Minibinder design against a TrpR-like protein

The surface covered by the starting design was mostly helical, with a hydrophobic patch, several basic side chains and a small polar site. It belonged to a TrpR-like protein (YerC/YecD) from the Parcubacteria group. All structures and outcomes here were computed, with no affinity measurement behind them.

Target sequence: MPHISKNKLDNKTFFKINEQLFKAVKYLRREEEAAQFLSDLFTKTERLMFAKRLAIVVMLEAGYPFRVISEALKVSESTISAMRDRFDRGGNGYRLVFAKFKREEFWQEFFKAVDSIISPKFMPLITGRGRWRKIISMR

Starting minibinder, 87 residues: MSEEEKEEKIMDVYMRASLRILDVLDRIGGEEFKFFLIVKFLRSVDGDGREFIEDIKNVYGEVSEENQKEVLRIFKEMREEKEKIRQ

Backbone model:
């Protein structure tokens, strides 16, 4: 991996590079375009870490207990606690995404994916599948 | 423990360490390039943290001795956790 030069880069230049990245993300309209761009920009491990962060926040907002999140996503409760603390202190970016994806389609697809991970052996630990529909309907 | 389980636990170590790094970056500077610095952190997880401290300095300039020590501590603890998982 190339290293950034030890000389300080101009802050205006850094800001412009950041702005172009944000513009590139803004102009991606289709899921397959986003997948291709993120696959070129990040390693598989990095993409999984970022996806798990989003999933943790979504599951926390849905009211899942830590132990269920931990088993479903293969993350420690310490990591879940750290994500909750950062989300509580900030999380405005996540809330913007949530607001734009209030549409039932996005939440249904996400919760279907989570449900497929939560096998029948976890069903006694989670009260009824109606919980997903109740949470989705609470706009 | 299977190799897959070890890999999942090591990923969790990196996730938790990266959140601690974000807390340090919050104290150092604004939002600019936090994204790139987290990627650089994830690509330097096998190091001792000194190269990553230079990456932070290249973006934000000076980094207090306290924040540098915290970064080094995060790398040390991450390394120790990985060693336990691999045993």

The binder's first helix lay across the target's M49, R53 and the stretch from K74 to R89. Its second helix covered target residues around F14, F42, E46 and F50. Each variant was made from, and compared with, the best design so far, called the template. Substituted positions always belong to the binder.

Variant 1. The substitutions were D to N at position 12 and E to S at position 51. D12, in the first helix, had packed against the target's V75 and S76 and hydrogen-bonded to S76 (side chain and backbone) and T79. E51, in the third helix, had no stable target contact. In this variant, predicted binding was far weaker than in the template. No reliable complex emerged. Position 12 was the likelier cause, since an amide accepts hydrogen bonds less well than a carboxylate.

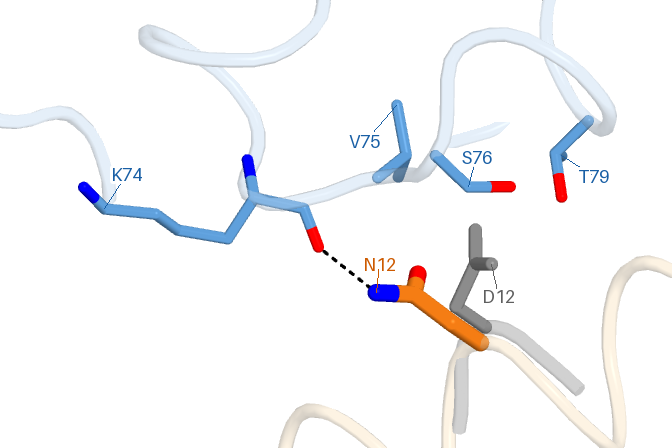
D to N at position 12 near the target's V75, S76 and T79, with the old side chain gray, the new one orange and target residues blue. Throughout, dashed lines are the polar contacts of just the one model drawn; only those that persist from model to model count as bonds in the text.

Variant 2. D to N at position 12 was paired with F to W at position 33, in the second helix. D12 had engaged the target's S76 and T79, and F33 had rested on the target's F14. Judged against the template, the predicted hold was much looser. Again the binder could not be placed with confidence. The shared substitution implicated D12, although the bulkier tryptophan may have contributed.

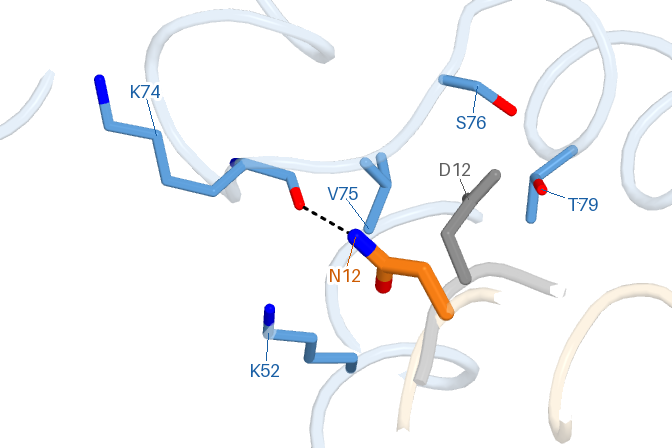
D to N at position 12 beside the target's K52, V75, S76 and T79.

Variant 3. The changes were E to P at position 32, in the loop before the second helix, and I to L at position 38, within that helix. The old residues had only grazed the target's N18 and F50, respectively. For predicted binding, the pair was beneficial, and it entered the template. P32 lay lightly against the target's F15 and N18, and L38 against its F50 and R53. Such faint contacts did not explain the gain, though proline may have stiffened the start of the helix.

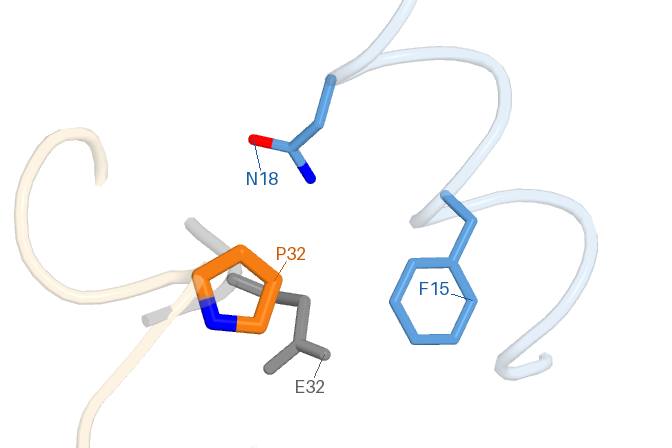
E to P at position 32 near the target's F15 and N18.

Variant 4. This combined L to D at position 19 with R to F at position 43. L19, in the first helix, had packed against the target's A82, M83 and R86. R43, in the second, had formed a salt bridge with the target's E46 and a hydrogen bond to its L41 backbone. The variant was predicted to bind far more weakly than the template. It had no dependable modelled position. Either change could have been responsible, as one put charge into a nonpolar contact and the other removed a charge pair.

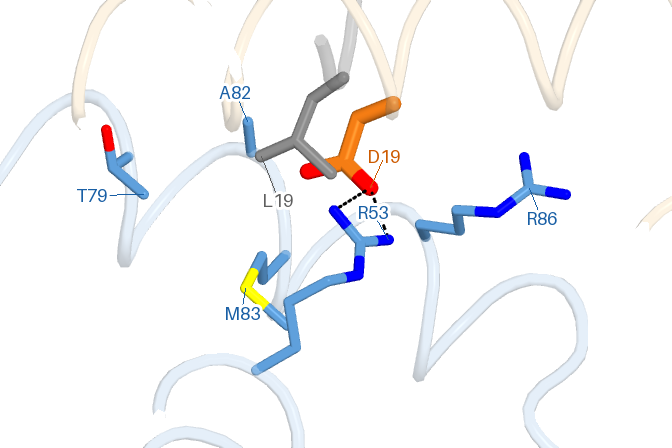
L to D at position 19 among the target's A82, M83 and R86.

Variant 5. The substitutions were S to N at position 18 and L to V at position 38. S18, in the first helix, had hydrogen-bonded to the target's R53, while L38 had brushed its F50 and R53. The predicted hold was neither clearly firmer nor looser, so the template stayed. The asparagine kept the bond to R53, the valine packed on F50, and the binder's P32 backbone gained a hydrogen bond to the target's N18. The similar side chains apparently did similar jobs.

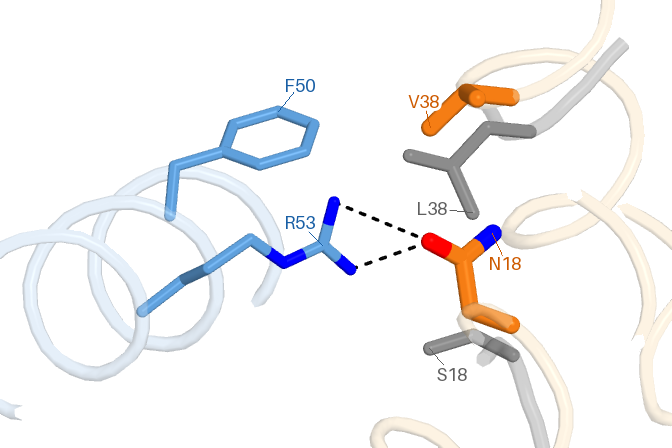
S to N at position 18 and L to V at position 38 with the target's F50 and R53.

Variant 6. M to E at position 15 came with N to W at position 58. M15, in the first helix, had lain against the target's M49, K52, V75 and T79. N58, in the third, had skimmed the target's N7, K8 and L9. The pair was inconsequential for predicted binding and was not kept. The glutamate still packed on the target's M49 and T79 and formed a salt bridge with R53, perhaps offsetting the lost packing. The tryptophan settled on the target's L9.

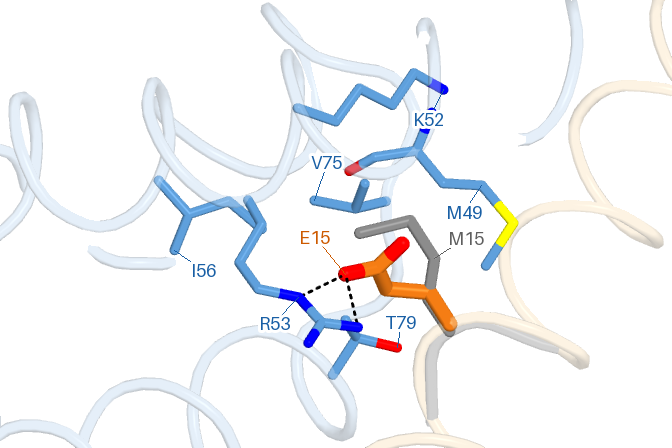
M to E at position 15 near the target's M49, R53 and T79.

Variant 7. The changes were M to L at position 15 and L to W at position 19. The old residues had covered neighboring sites, around the target's M49 and M83 respectively. Computed binding was far weaker than in the template. The arrangement of the complex was uncertain. A branched leucine and a large indole ring may have fitted poorly despite being hydrophobic, but their effects could not be separated.

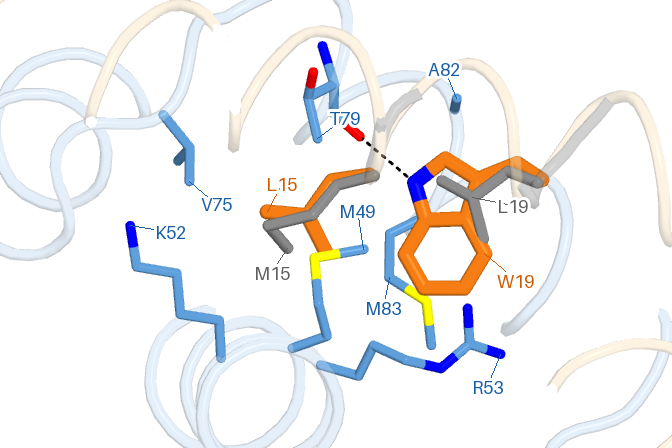
M to L at position 15 and L to W at position 19 with the target's M49, V75, A82 and M83.

Variant 8. This paired L to R at position 42 with N to D at position 58. L42, in the second helix, had packed on the target's M49 and F50, while N58 had been peripheral. Against the template, the modelled grip was much looser. The arginine lay against the target's T45, E46 and M49, leaving F50 without forming a salt bridge, and the aspartate made only glancing contacts. The binder's M11 and Y14 also lost packing. A charge in the hydrophobic patch had probably disturbed its neighbors.

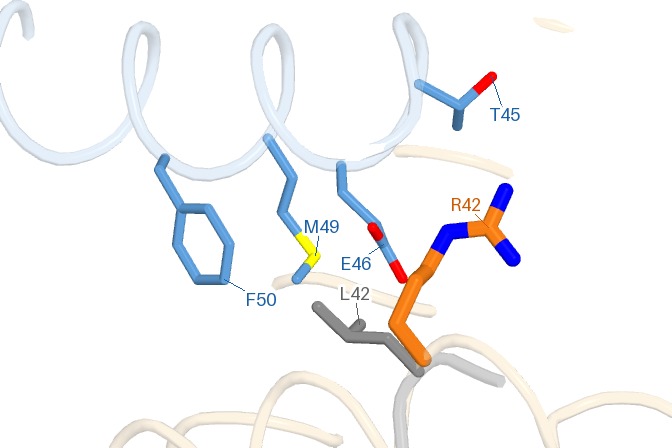
L to R at position 42 beside the target's T45, E46, M49 and F50.

Variant 9. The substitutions were Y to Q at position 14 and R to T at position 43. Y14, in the first helix, had leaned on the target's M49, and R43 had bonded to its L41 and E46. The pair was very harmful to predicted binding. The glutamine hardly reached M49, and the short threonine had no lasting target contact. Both losses plausibly mattered.

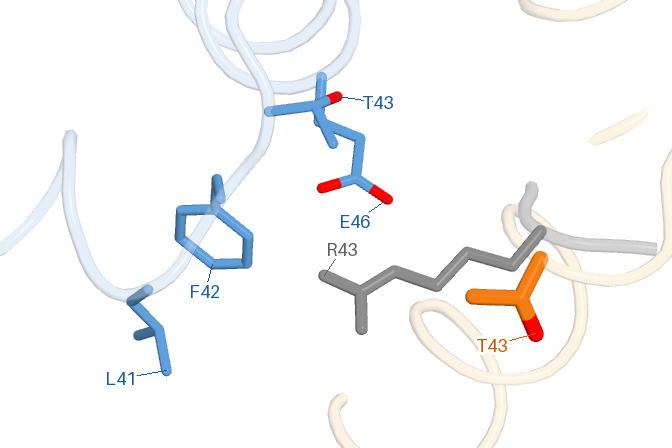
R to T at position 43 near the target's L41, F42 and E46.

Variant 10. L to Q at position 19 accompanied N to S at position 58. L19 had contacted the target's A82, M83 and R86, and N58 had lightly met its N7 to L9. Predicted binding was weaker than in the template. The glutamine kept A82 and M83 but lost R86, while the serine only brushed L9. Polarity at the largely nonpolar site of position 19 seemed the likelier cost.

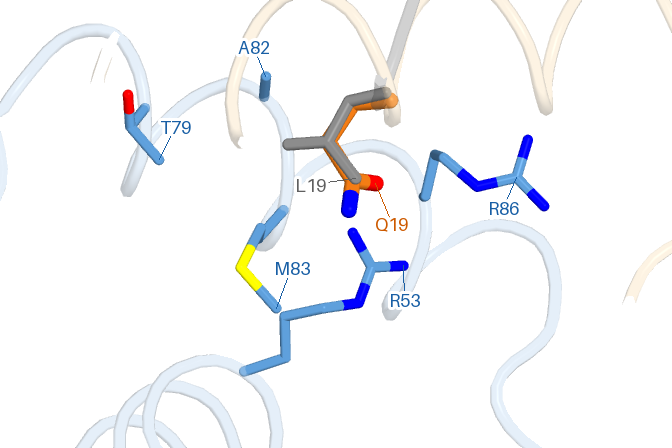
L to Q at position 19 with the target's A82, M83 and R86.

Variant 11. The changes were L to Q at position 38 and R to L at position 43. L38 had grazed the target's F50 and R53, and R43 had paired with its E46 and L41 backbone. The predicted hold was far looser than the template's. The glutamine gained a hydrogen bond to the target's R53, but the leucine scarcely met E46. Losing the arginine's polar bonds probably outweighed that gain.

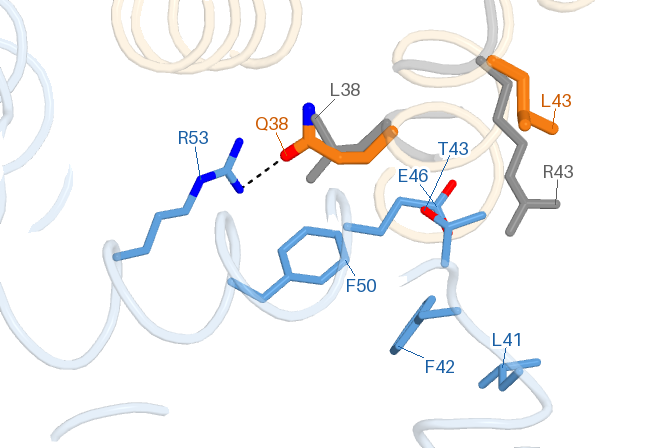
L to Q at position 38 and R to L at position 43 with the target's L41, E46, F50 and R53.

Variant 12. This combined L to E at position 22 with N to D at position 67. L22, in the first helix, had packed on the target's R86, while N67, in the fourth, had no regular target contact. Predicted binding benefited, and both substitutions joined the template. E22 kept the packing and formed salt bridges with the target's R53 and R86, whereas D67 stayed off the interface. An acid between these arginines was the likely source of the gain, though it was not tested alone.

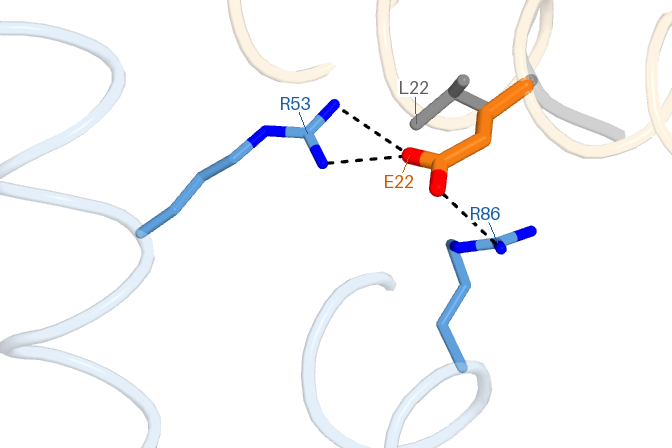
L to E at position 22 with the target's R53 and R86.

Variant 13. The substitutions were D to K at position 12 and M to F at position 15. D12 had bonded to the target's S76 and T79, with M15 packed alongside on its M49, K52, V75 and T79. The variant was expected to bind far more weakly than the template. No trustworthy placement was found. Lysine could not replace the aspartate as a hydrogen-bond acceptor, and the rigid ring may have added crowding.

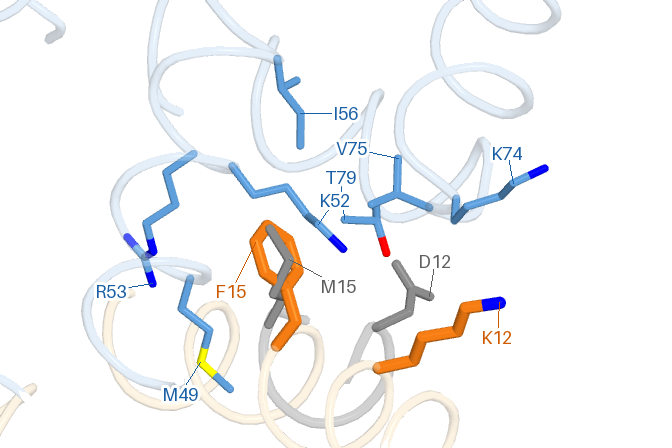
D to K at position 12 and M to F at position 15 near the target's M49, K52, V75 and T79.

Variant 14. E to N at position 8 came with R to H at position 16, both in the first helix. In the template, E8 had formed a salt bridge with the target's K52 and packed on K74. R16 had hydrogen-bonded to the target's S76 and T79 and packed on S78. The modelled hold was firmer, and this became the template. N8 and H16 kept only the packing, so the contacts did not account for the gain. Removing an arginine that faced a basic surface may have helped.

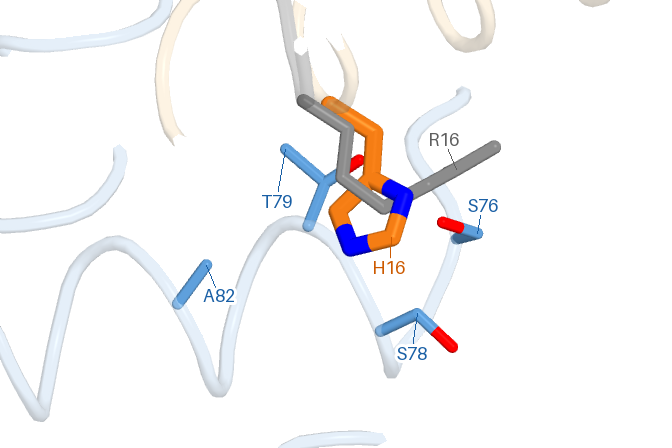
R to H at position 16 beside the target's S76, S78 and T79.

Variant 15. The changes were P to E at position 32 and R to L at position 43. P32 had by then packed on the target's F15, and R43 still bonded to its L41 and E46. For predicted binding, the pair was very harmful. The restored glutamate kept the F15 contact and added a backbone hydrogen bond to the target's N18, but the leucine again only grazed E46. As in variant 11, the missing arginine was the main suspect, although losing the proline may also have counted.

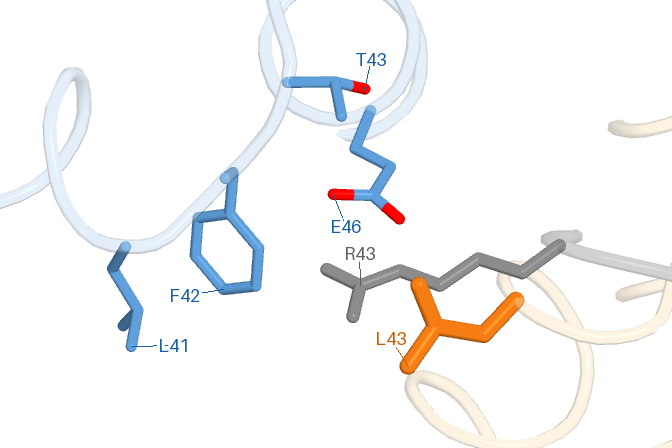
R to L at position 43 near the target's L41, F42 and E46.

Variant 16. This paired D to Y at position 12 with M to L at position 15. D12 had held the target's S76 and T79, and M15 had spanned its M49, K52, V75 and T79. Predicted binding was far weaker than in the template. The tyrosine packed on the target's K52 and L73 to V75 and hydrogen-bonded to the L73 backbone, abandoning S76 and T79. The leucine gained R53 but lost V75 and T79. The new contacts apparently could not replace the old ones.

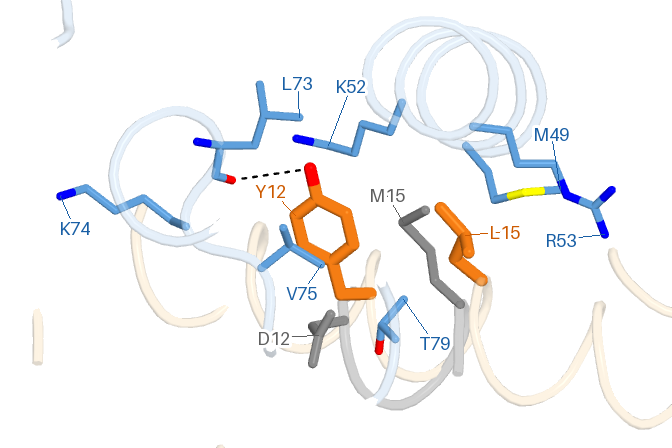
D to Y at position 12 and M to L at position 15 with the target's M49, K52, L73, V75 and T79.

The best design overall was variant 14, which had a confidently modelled interface and was predicted to bind far better than the start. It carried N8, H16, E22, P32, L38 and D67.

Final sequence: MSEEEKENKIMDVYMHASLRIEDVLDRIGGEPFKFFLLVKFLRSVDGDGREFIEDIKNVYGEVSEEDQKEVLRIFKEMREEKEKIRQ

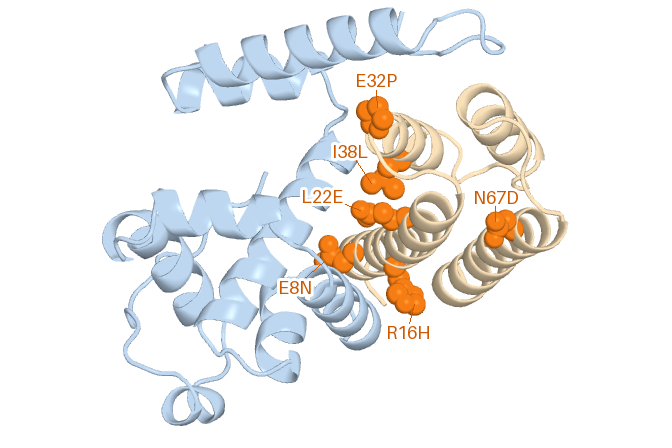
The final complex, with the target pale blue, the binder pale orange and side chains that differ from the start as orange spheres.

The predictions favored a binder with aspartate at position 12, bonded to the target's S76 and T79, and arginine at position 43, bonded to its E46 and L41 backbone. Every variant that replaced either fared far worse, although always with a second substitution. They also favored acids facing the target's R53, R86 and R89, supplied by the binder's E22 and the untested D23 and D26.

Nonpolar packing was preferably supplied by the binder's L19 on the target's A82 and M83, and by its L42 and Y14 around the target's M49. Position 15 appeared to suit a long, unbranched side chain, either methionine or glutamate. At the edges, P32 with L38 and N8 with H16 were favored as pairs. The changes to avoid, by these predictions, were polar or bulky residues at position 19, arginine at position 42, and any loss of D12 or R43, even in exchange for new contacts elsewhere.